# Tuning a minibinder against an ArsR family regulator

The target is an ArsR family transcriptional regulator from Euryarchaeota: MELKKLMENRLLGNPIRLAIMLYLLTRRRVLFKDLQNVLEITPGNLDSHLKSLEEYNYIKRGKILADRPRTAIEITENGVQELVRYMEMLKETLGMSTKI

The starting design is an 82-residue minibinder: MSKEFKRFFKRVLRFLKSKGIEISEVKEEKNMLAAKFKNGFVQLEFDGEEVVVDFYYNGKYYFVRAPLEKAKELLEELEKLQ

Folding the sequences together gives this model.
Amino acid sequence: MELKKLMENRLLGNPIRLAIMLYLLTRRRVLFKDLQNVLEITPGNLDSHLKSLEEYNYIKRGKILADRPRTAIEITENGVQELVRYMEMLKETLGMSTKI
Amino acid sequence: MSKEFKRFFKRVLRFLKSKGIEISEVKEEKNMLAAKFKNGFVQLEFDGEEVVVDFYYNGKYYFVRAPLEKAKELLEELEKLQ
Repeated sequence: MELKKLMENRLLGNPIRLAIMLYLLTRRRVLFKDLQNVLEITPGNLDSHLKSLEEYNYIKRGKILADRPRTAIEITENGVQELVRYMEMLKETLGMSTKI
Repeated sequence: MSKEFKRFFKRVLRFLKSKGIEISEVKEEKNMLAAKFKNGFVQLEFDGEEVVVDFYYNGKYYFVRAPLEKAKELLEELEKLQ
């Protein structure tokens, strides 16, 4: 059943982490500060979610040297594949349940 | 750090200078080369295969990830534009 499989992805089942991954799907690489501003959450909250995503190799961090410490956030190939897989499961659930 | 990568970085800086950007500081760390200028920065990182260019100017962020030879081709195209 698609609902059970969907629930098994606790990483993307979190709305903030899903939003991070969707934003990165189109942009591929962004600055931490810009991501924080778009999501309107605290730096600590964002960092916690990024740690979870990074642990499973959905994203990676890049160091920026140039003017002051900054971090770039980039979606990995694995992150793209897992996000697409998750979205296909959502589509199947909606397509099976929303046809009226 | 590859001599080819350093040469490419210098070519990038020359391009930016030709557009009126004054470089104020250059930083080097292992596989990364970075430069500061008014309202922005540029950074290149090379892992031996791909270069990542991070460019920030007037609040806008851009990047390129490409093999070094492709990045050179992109810069050549930019150099031809008026």

The binder lays a five-stranded sheet against two main stretches of the target, Arg28 to Leu31 and the strand and loop from Lys63 to Asp67. The site mixes hydrophobic side chains, exposed backbone and mostly positive charges.

All structures and effects on binding here are computed from a model's assessment of the interface, not measured. Each candidate makes several replacements in the working design, the best binder so far, and these are kept only if the prediction improves.

## Lys27Arg, Ala34Ile, Ala35Asn, Tyr56Phe

Q: What happens when two alanines grow alongside two conservative replacements?

A: The candidate is predicted to bind more weakly than the starting design. Arg27 keeps the hydrogen bond to the backbone of target Leu65, Ile34 adds packing against that leucine, and Phe56 still meets target Leu31. These contacts do not explain the decline.

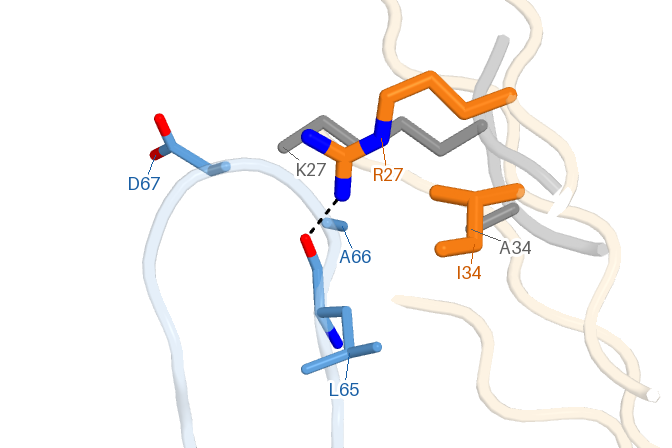
Lys27Arg and Ala34Ile near target Leu65, Ala66 and Asp67, with old side chains gray, new ones orange and target residues blue. Dashes in these pictures mark polar contacts in a single prediction; the description keeps to bonds found in a majority of the models.

## Ala34Gln, Asp54Gly, Arg65Glu

Q: Can an acid move from binder position 54 to 65 while position 34 turns polar?

A: This is a far poorer predicted binder, with no reliable placement on the target. Asp54 formed a salt bridge with target Arg29, and Arg65 another with target Glu74. Removing one charge and reversing the other probably sacrifices both.

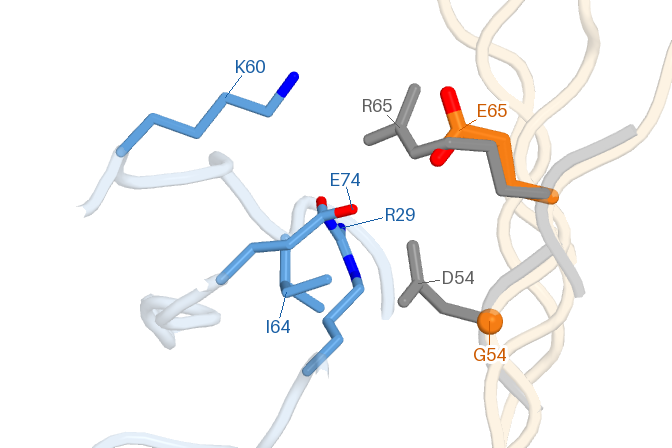
Arg65Glu and Asp54Gly laid onto the earlier pose, near target Arg29, Lys60, Ile64 and Glu74.

## Lys27Ala, Glu29Lys, Tyr61Leu, Phe63Leu

Q: How do two leucines in strand 5 fare with altered charges in strand 1?

A: The set is predicted to be damaging. Ala27 loses the hydrogen bond to target Leu65, and Lys29 gives up the salt bridge to target Lys63. Both leucines rest against target Arg29, but Tyr61's hydrogen bond to it is gone, as is the rings' packing against target Arg28 and Leu31.

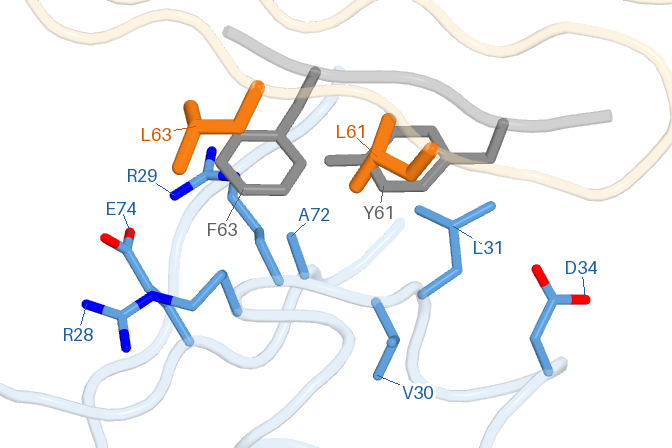
Tyr61Leu and Phe63Leu beside target Arg28, Arg29, Val30 and Leu31.

## Glu29Ile, Phe41Asp, Tyr61Thr

Q: What if two rings become small polar residues and a glutamate turns hydrophobic?

A: Predicted binding is much weaker, and the complex cannot be modelled with confidence. Phe41 lay against target Ile64, Ala66 and Arg70, and Tyr61 against target Val30 and Leu31. Short polar side chains probably cover these surfaces poorly, while Ile29 cannot form a salt bridge with target Lys63.

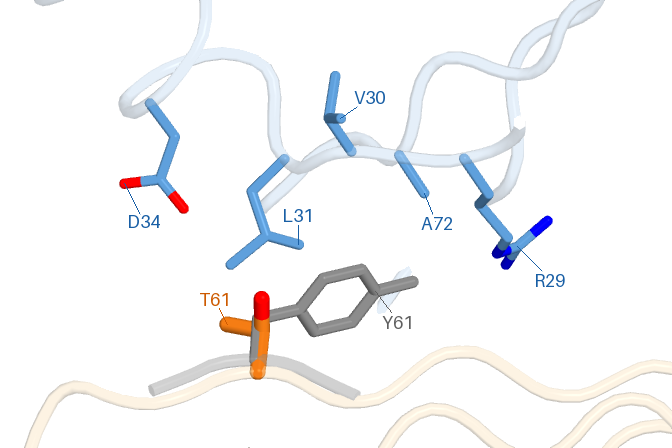
Tyr61Thr laid onto the earlier pose, near target Arg29, Val30 and Leu31.

## Ala35Ser, Gln43Tyr, Asp54Phe, Phe63Leu

Q: Does the sheet accept two new rings, together with a serine and a leucine?

A: The combination is predicted to be very damaging and leaves the binding mode uncertain. Gln43 hydrogen-bonded to the backbone of target Lys63 and Leu65, a job suited to an amide that both donates and accepts. Tyrosine is unlikely to copy that geometry, and Phe54 offers target Arg29 no opposite charge.

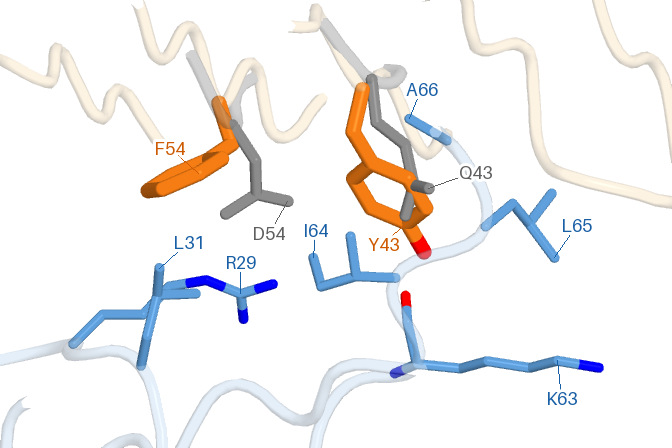
Gln43Tyr and Asp54Phe laid onto the earlier pose, near target Arg29 and Lys63 to Ala66.

## Gln43Tyr, Phe63Asp, Arg65Ser

Q: How does Tyr43 fare with an aspartate and a serine in strand 5?

A: The candidate is predicted to bind far more weakly, and no convincing complex emerges. An acid near target Arg28 and Arg29 may look attractive, but Phe63 gave those arginines a broad face to lie against. Losing that ring, Gln43's amide or Arg65's salt bridge could each contribute.

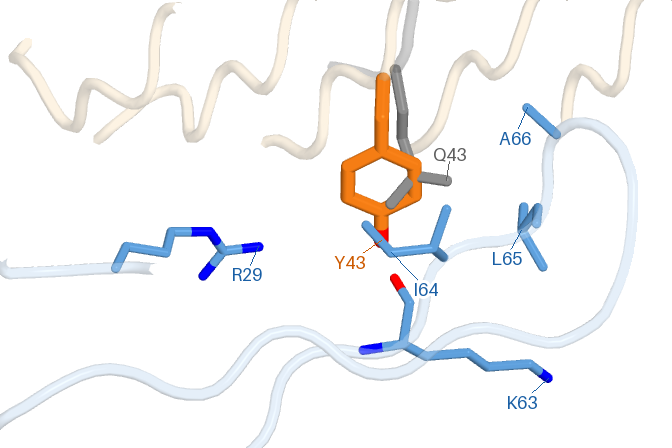
Gln43Tyr laid onto the earlier pose, beside target Lys63 to Ala66.

## Lys27Tyr, Ala34Ile, Gln43Gly, Tyr61Leu

Q: What comes of adding bulk to strands 1 and 2 while trimming strands 3 and 5?

A: The result is a much poorer predicted binder. Tyr27 and Ile34 both lean on the target loop around Ala66, but Gly43 makes no lasting contact and Leu61 cannot hydrogen-bond to target Arg29. Extra packing apparently fails to repay the hydrogen bonds lost at binder positions 27, 43 and 61.

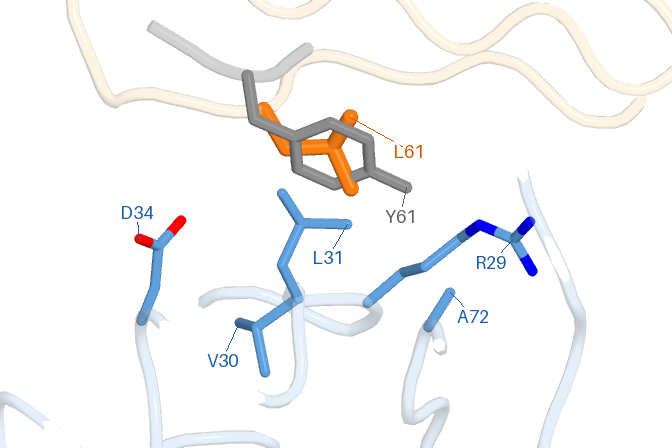
Tyr61Leu beside target Arg29, Val30 and Leu31.

## Met32Ile, Tyr62Asn, Pro67Leu

Q: What does an isoleucine in strand 2 do alongside two replacements in strand 5?

A: This candidate is predicted to bind more tightly and becomes the working design. Ile32 sits against target Leu65 as methionine did, while binder positions 62 and 67 have no stable target contact before or after. Branched isoleucine and the removal of proline may favor a regular sheet, though no single replacement can be credited.

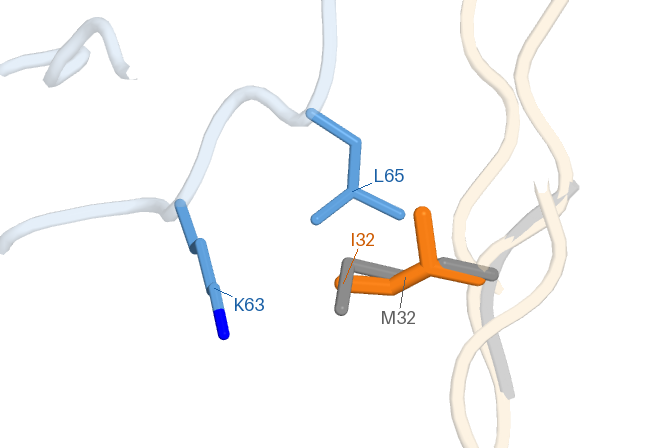
Met32Ile beside target Lys63 and Leu65.

## Ala34Phe, Tyr61Trp, Lys80Glu

Q: How does more aromatic surface fare, paired with a charge reversal in helix 2?

A: It is predicted to be strongly damaging. Phe34 covers target Leu65 and Ala66, and Trp61 extends to target Ala72, but the hydrogen bond to target Arg29 disappears. Binder Lys36, Phe41 and Tyr56 each lose some packing, suggesting that the bulk disturbs the fit. Glu80 stays off the interface.

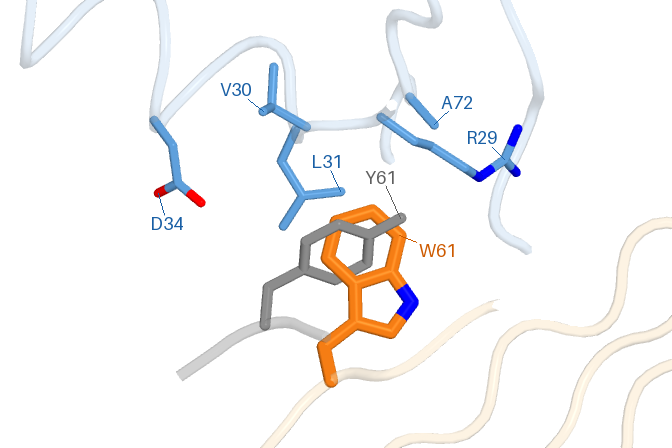
Tyr61Trp near target Arg29, Val30, Leu31 and Ala72.

## Glu29Asp, Tyr56Phe, Arg65Glu

Q: What follows from shortening an acid, removing a hydroxyl and reversing a charge?

A: Binding is predicted to be far weaker. Glu65 gains a salt bridge with target Arg28 but sits near the negative target Glu74, formerly Arg65's partner. Asp29 loses the bridge to target Lys63, plausibly for lack of reach, while Phe56 keeps contact with target Leu31.

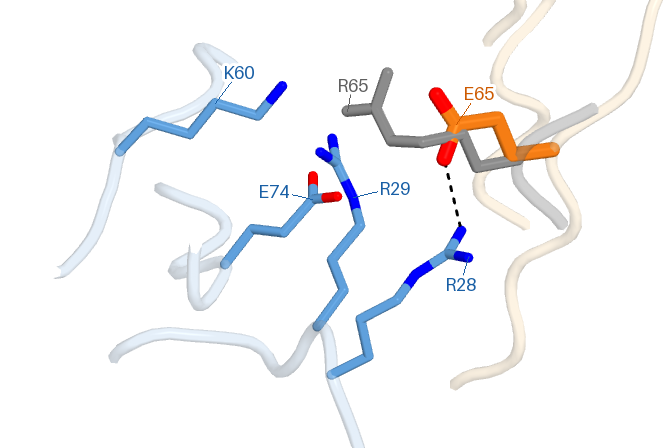
Arg65Glu among target Arg28, Arg29, Lys60 and Glu74.

## Glu29Phe, Ile32Val, Asp54Trp, Phe63Asp

Q: Can two acids become rings while a ring becomes an acid and Ile32 shrinks?

A: This is a far poorer predicted binder, with no trustworthy pose. Phe29 and Trp54 cannot preserve the salt bridges to target Lys63 and Arg29. With Phe63 also gone, target Arg29 probably loses much of its packing too.

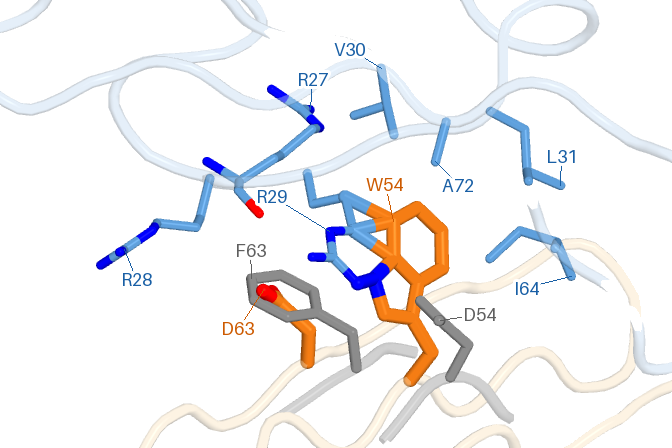
Asp54Trp and Phe63Asp near target Arg28, Arg29 and Ile64.

## Glu29Gln, Ile32Met, Val52Ala

Q: What if methionine returns, an acid becomes an amide and a valine is shortened?

A: The candidate is predicted to bind more weakly. Neutral Gln29 loses the salt bridge to target Lys63, and Ala52 no longer reaches target Arg29. Met32 still meets target Leu65, but binder Lys27 loses some of its hold on that loop. New contacts from binder Ala34, Phe41 and Gln43 apparently do not compensate.

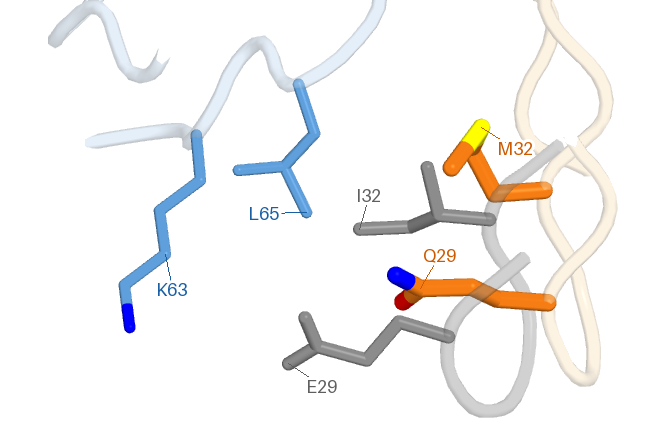
Glu29Gln and Ile32Met beside target Lys63 and Leu65.

## Lys36Glu, Asp54Glu, Tyr56His, Tyr61His

Q: How does the sheet respond to two glutamates and two histidines?

A: They are predicted to be very damaging together. Glu54 keeps the bridge to target Arg29 but leaves target Ile64, and Glu36 trades its bridge with target Asp67 for a backbone hydrogen bond. His56 still meets target Leu31, whereas His61 only grazes target Arg29, perhaps because it lacks tyrosine's reach.

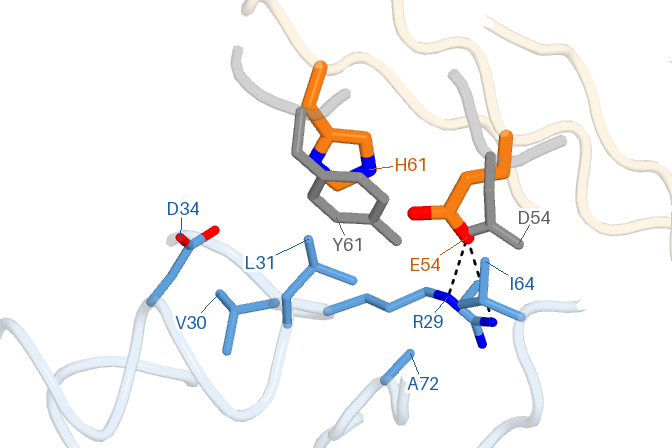
Tyr61His and Asp54Glu near target Arg29, Val30, Leu31 and Ile64.

## Lys27Arg, Phe41Asp, Tyr56Asp, Arg65Tyr

Q: What do two aspartates in place of rings do, along with Arg27 and Tyr65?

A: Predicted binding falls sharply, and the binder's position is unresolved. Phe41 and Tyr56 covered target Ile64 and Leu31, hydrophobic residues that likely make poor neighbors for acids, even at a positive site. Tyr65 also cannot keep the salt bridge with target Glu74.

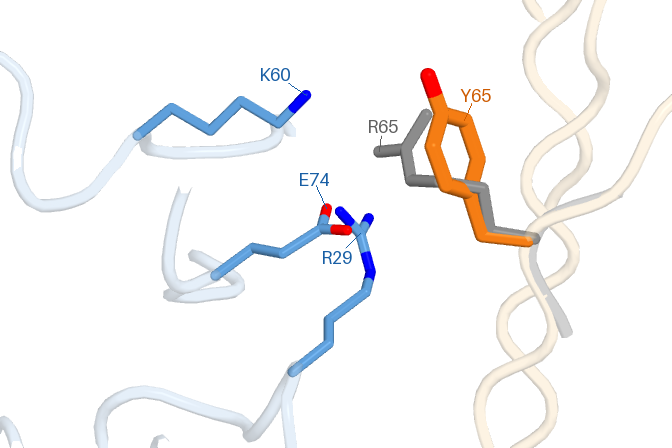
Arg65Tyr laid onto the earlier pose, near target Arg29, Lys60 and Glu74.

## Tyr56Glu, Ala71Met, Lys80Glu

Q: How does a glutamate in strand 4 fare with two replacements in helix 2?

A: The candidate is a much poorer predicted binder and lacks a dependable docked structure. Of the replaced residues, only Tyr56 steadily touched the target, at Leu31. A charge beside that leucine may be costly, although the helix replacements could also act through the fold.

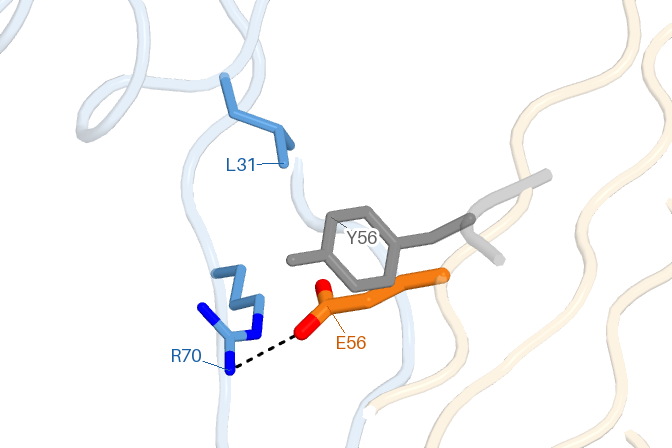
Tyr56Glu near target Leu31 and Arg70.

## Ile32Phe, Phe41Tyr, Tyr61Ile

Q: What if binder position 32 gains a ring, 41 gains a hydroxyl and 61 loses both?

A: The design is predicted to bind far more weakly. Phe32 stays on target Leu65, and Tyr41 exchanges target Arg70 for Asp67. Ile61 merely brushes the surface where tyrosine packed and hydrogen-bonded. That loss, with the broken bridge from binder Glu29 to target Lys63, may explain the drop.

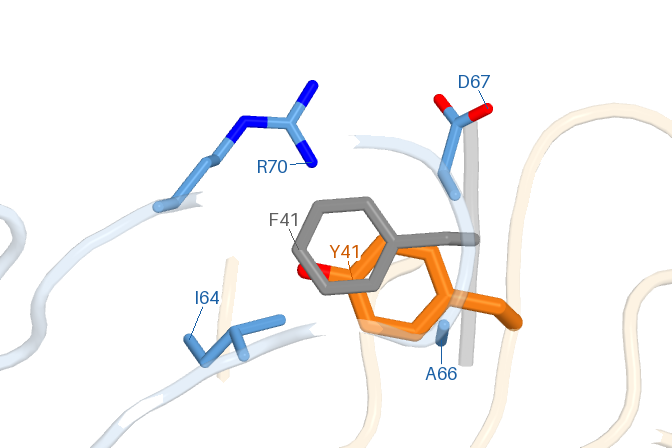
Phe41Tyr among target Ile64, Ala66, Asp67 and Arg70.

## Lys27Arg, Leu44Gln, Tyr61Trp

Q: How does Trp61 fare with an arginine in strand 1 and a glutamine in strand 3?

A: The trio is predicted to be severely damaging, with no well-defined complex. Tryptophan lacks the hydroxyl of Tyr61, which hydrogen-bonded to target Arg29. Leu44 had no persistent target contact and may face the binder's core, where glutamine could unsettle the fold.

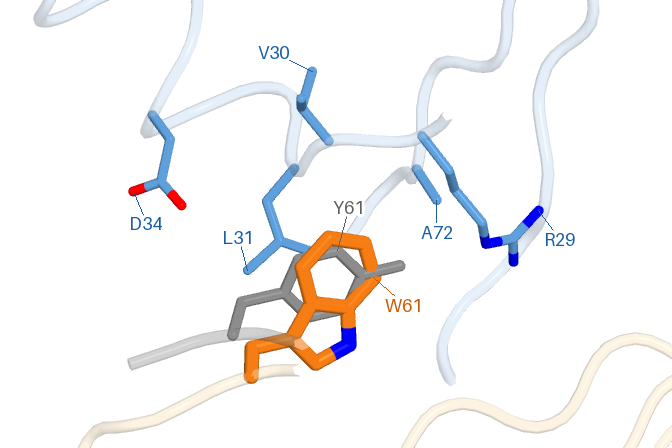
Tyr61Trp beside target Arg29, Val30 and Leu31.

## Ser24Glu, Glu49Lys, Tyr56Leu, Leu74Ile

Q: What does a leucine in strand 4 do with replacements in strand 1, a loop and helix 2?

A: The set is predicted to be advantageous, and all four enter the working design. Leu56 gives up tyrosine's packing against target Leu31 and only skims target Arg70, while the other three make no steady target contact. Elsewhere, Ala34 settles against target Ala66, Phe41 reaches target Asp67, and Gln43 adds a hydrogen bond to the backbone of target Ala66. The sheet may seat better against this loop, but which replacement is responsible is unknown.

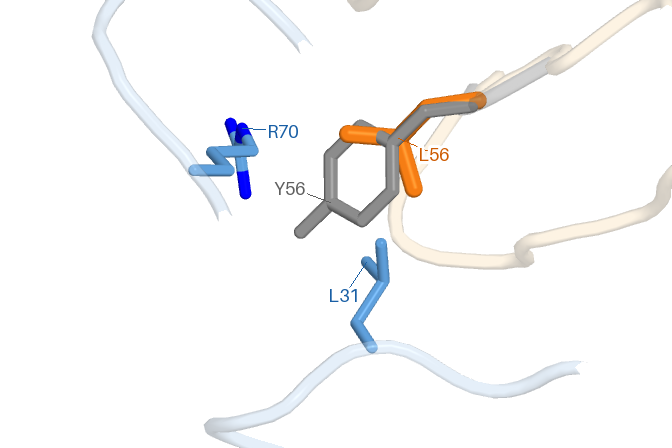
Tyr56Leu near target Leu31 and Arg70.

## Gln43Thr, Asp54Glu, Tyr61Trp, Phe63Asn

Q: Can three residues give way to chemical relatives while Phe63 becomes asparagine?

A: Predicted binding is far weaker, and no bound arrangement is credible. Threonine is probably too short to reproduce Gln43's bonds to the target backbone. The other replacements all alter partners of target Arg29, so shape may matter here as much as chemical class.

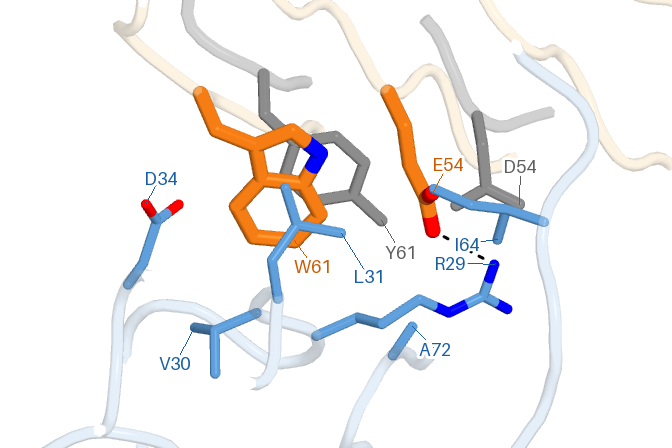
Tyr61Trp and Asp54Glu near target Arg29, Val30, Leu31 and Ile64.

## The resulting design and what the target wants

The best design carries Ser24Glu, Met32Ile, Glu49Lys, Tyr56Leu, Tyr62Asn, Pro67Leu and Leu74Ile. It is a far better predicted binder than the start, with a confidently modelled interface.

Its sequence is: MSKEFKRFFKRVLRFLKSKGIEIEEVKEEKNILAAKFKNGFVQLEFDGKEVVVDFLYNGKYNFVRALLEKAKEILEELEKLQ

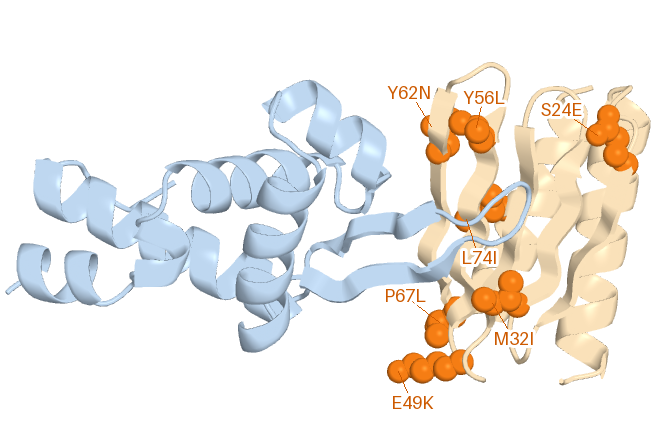
The final complex, with the target pale blue, the binder pale orange and side chains that differ from the start as orange spheres.

The predictions favor surrounding target Arg29 with a short acid at binder position 54, a hydrogen-bonding tyrosine at 61, and packing from Phe63 and Val52. Along target Lys63 to Asp67, they favor backbone hydrogen bonds from binder Gln43 and Lys27, with nonpolar cover from Phe41, Ile32 and a small Ala34. Binder Glu29 and Arg65 supply opposite charges for target Lys63 and Glu74.

The predictions disfavor acids at binder positions 41, 56, 63 and 65, rings at 43 and 54, and every alternative tried for Tyr61. Because replacements always came in groups, these preferences are inferences. Both predicted gains preserve the central polar contacts, combining an aliphatic replacement at binder position 32 or 56 with changes off the interface.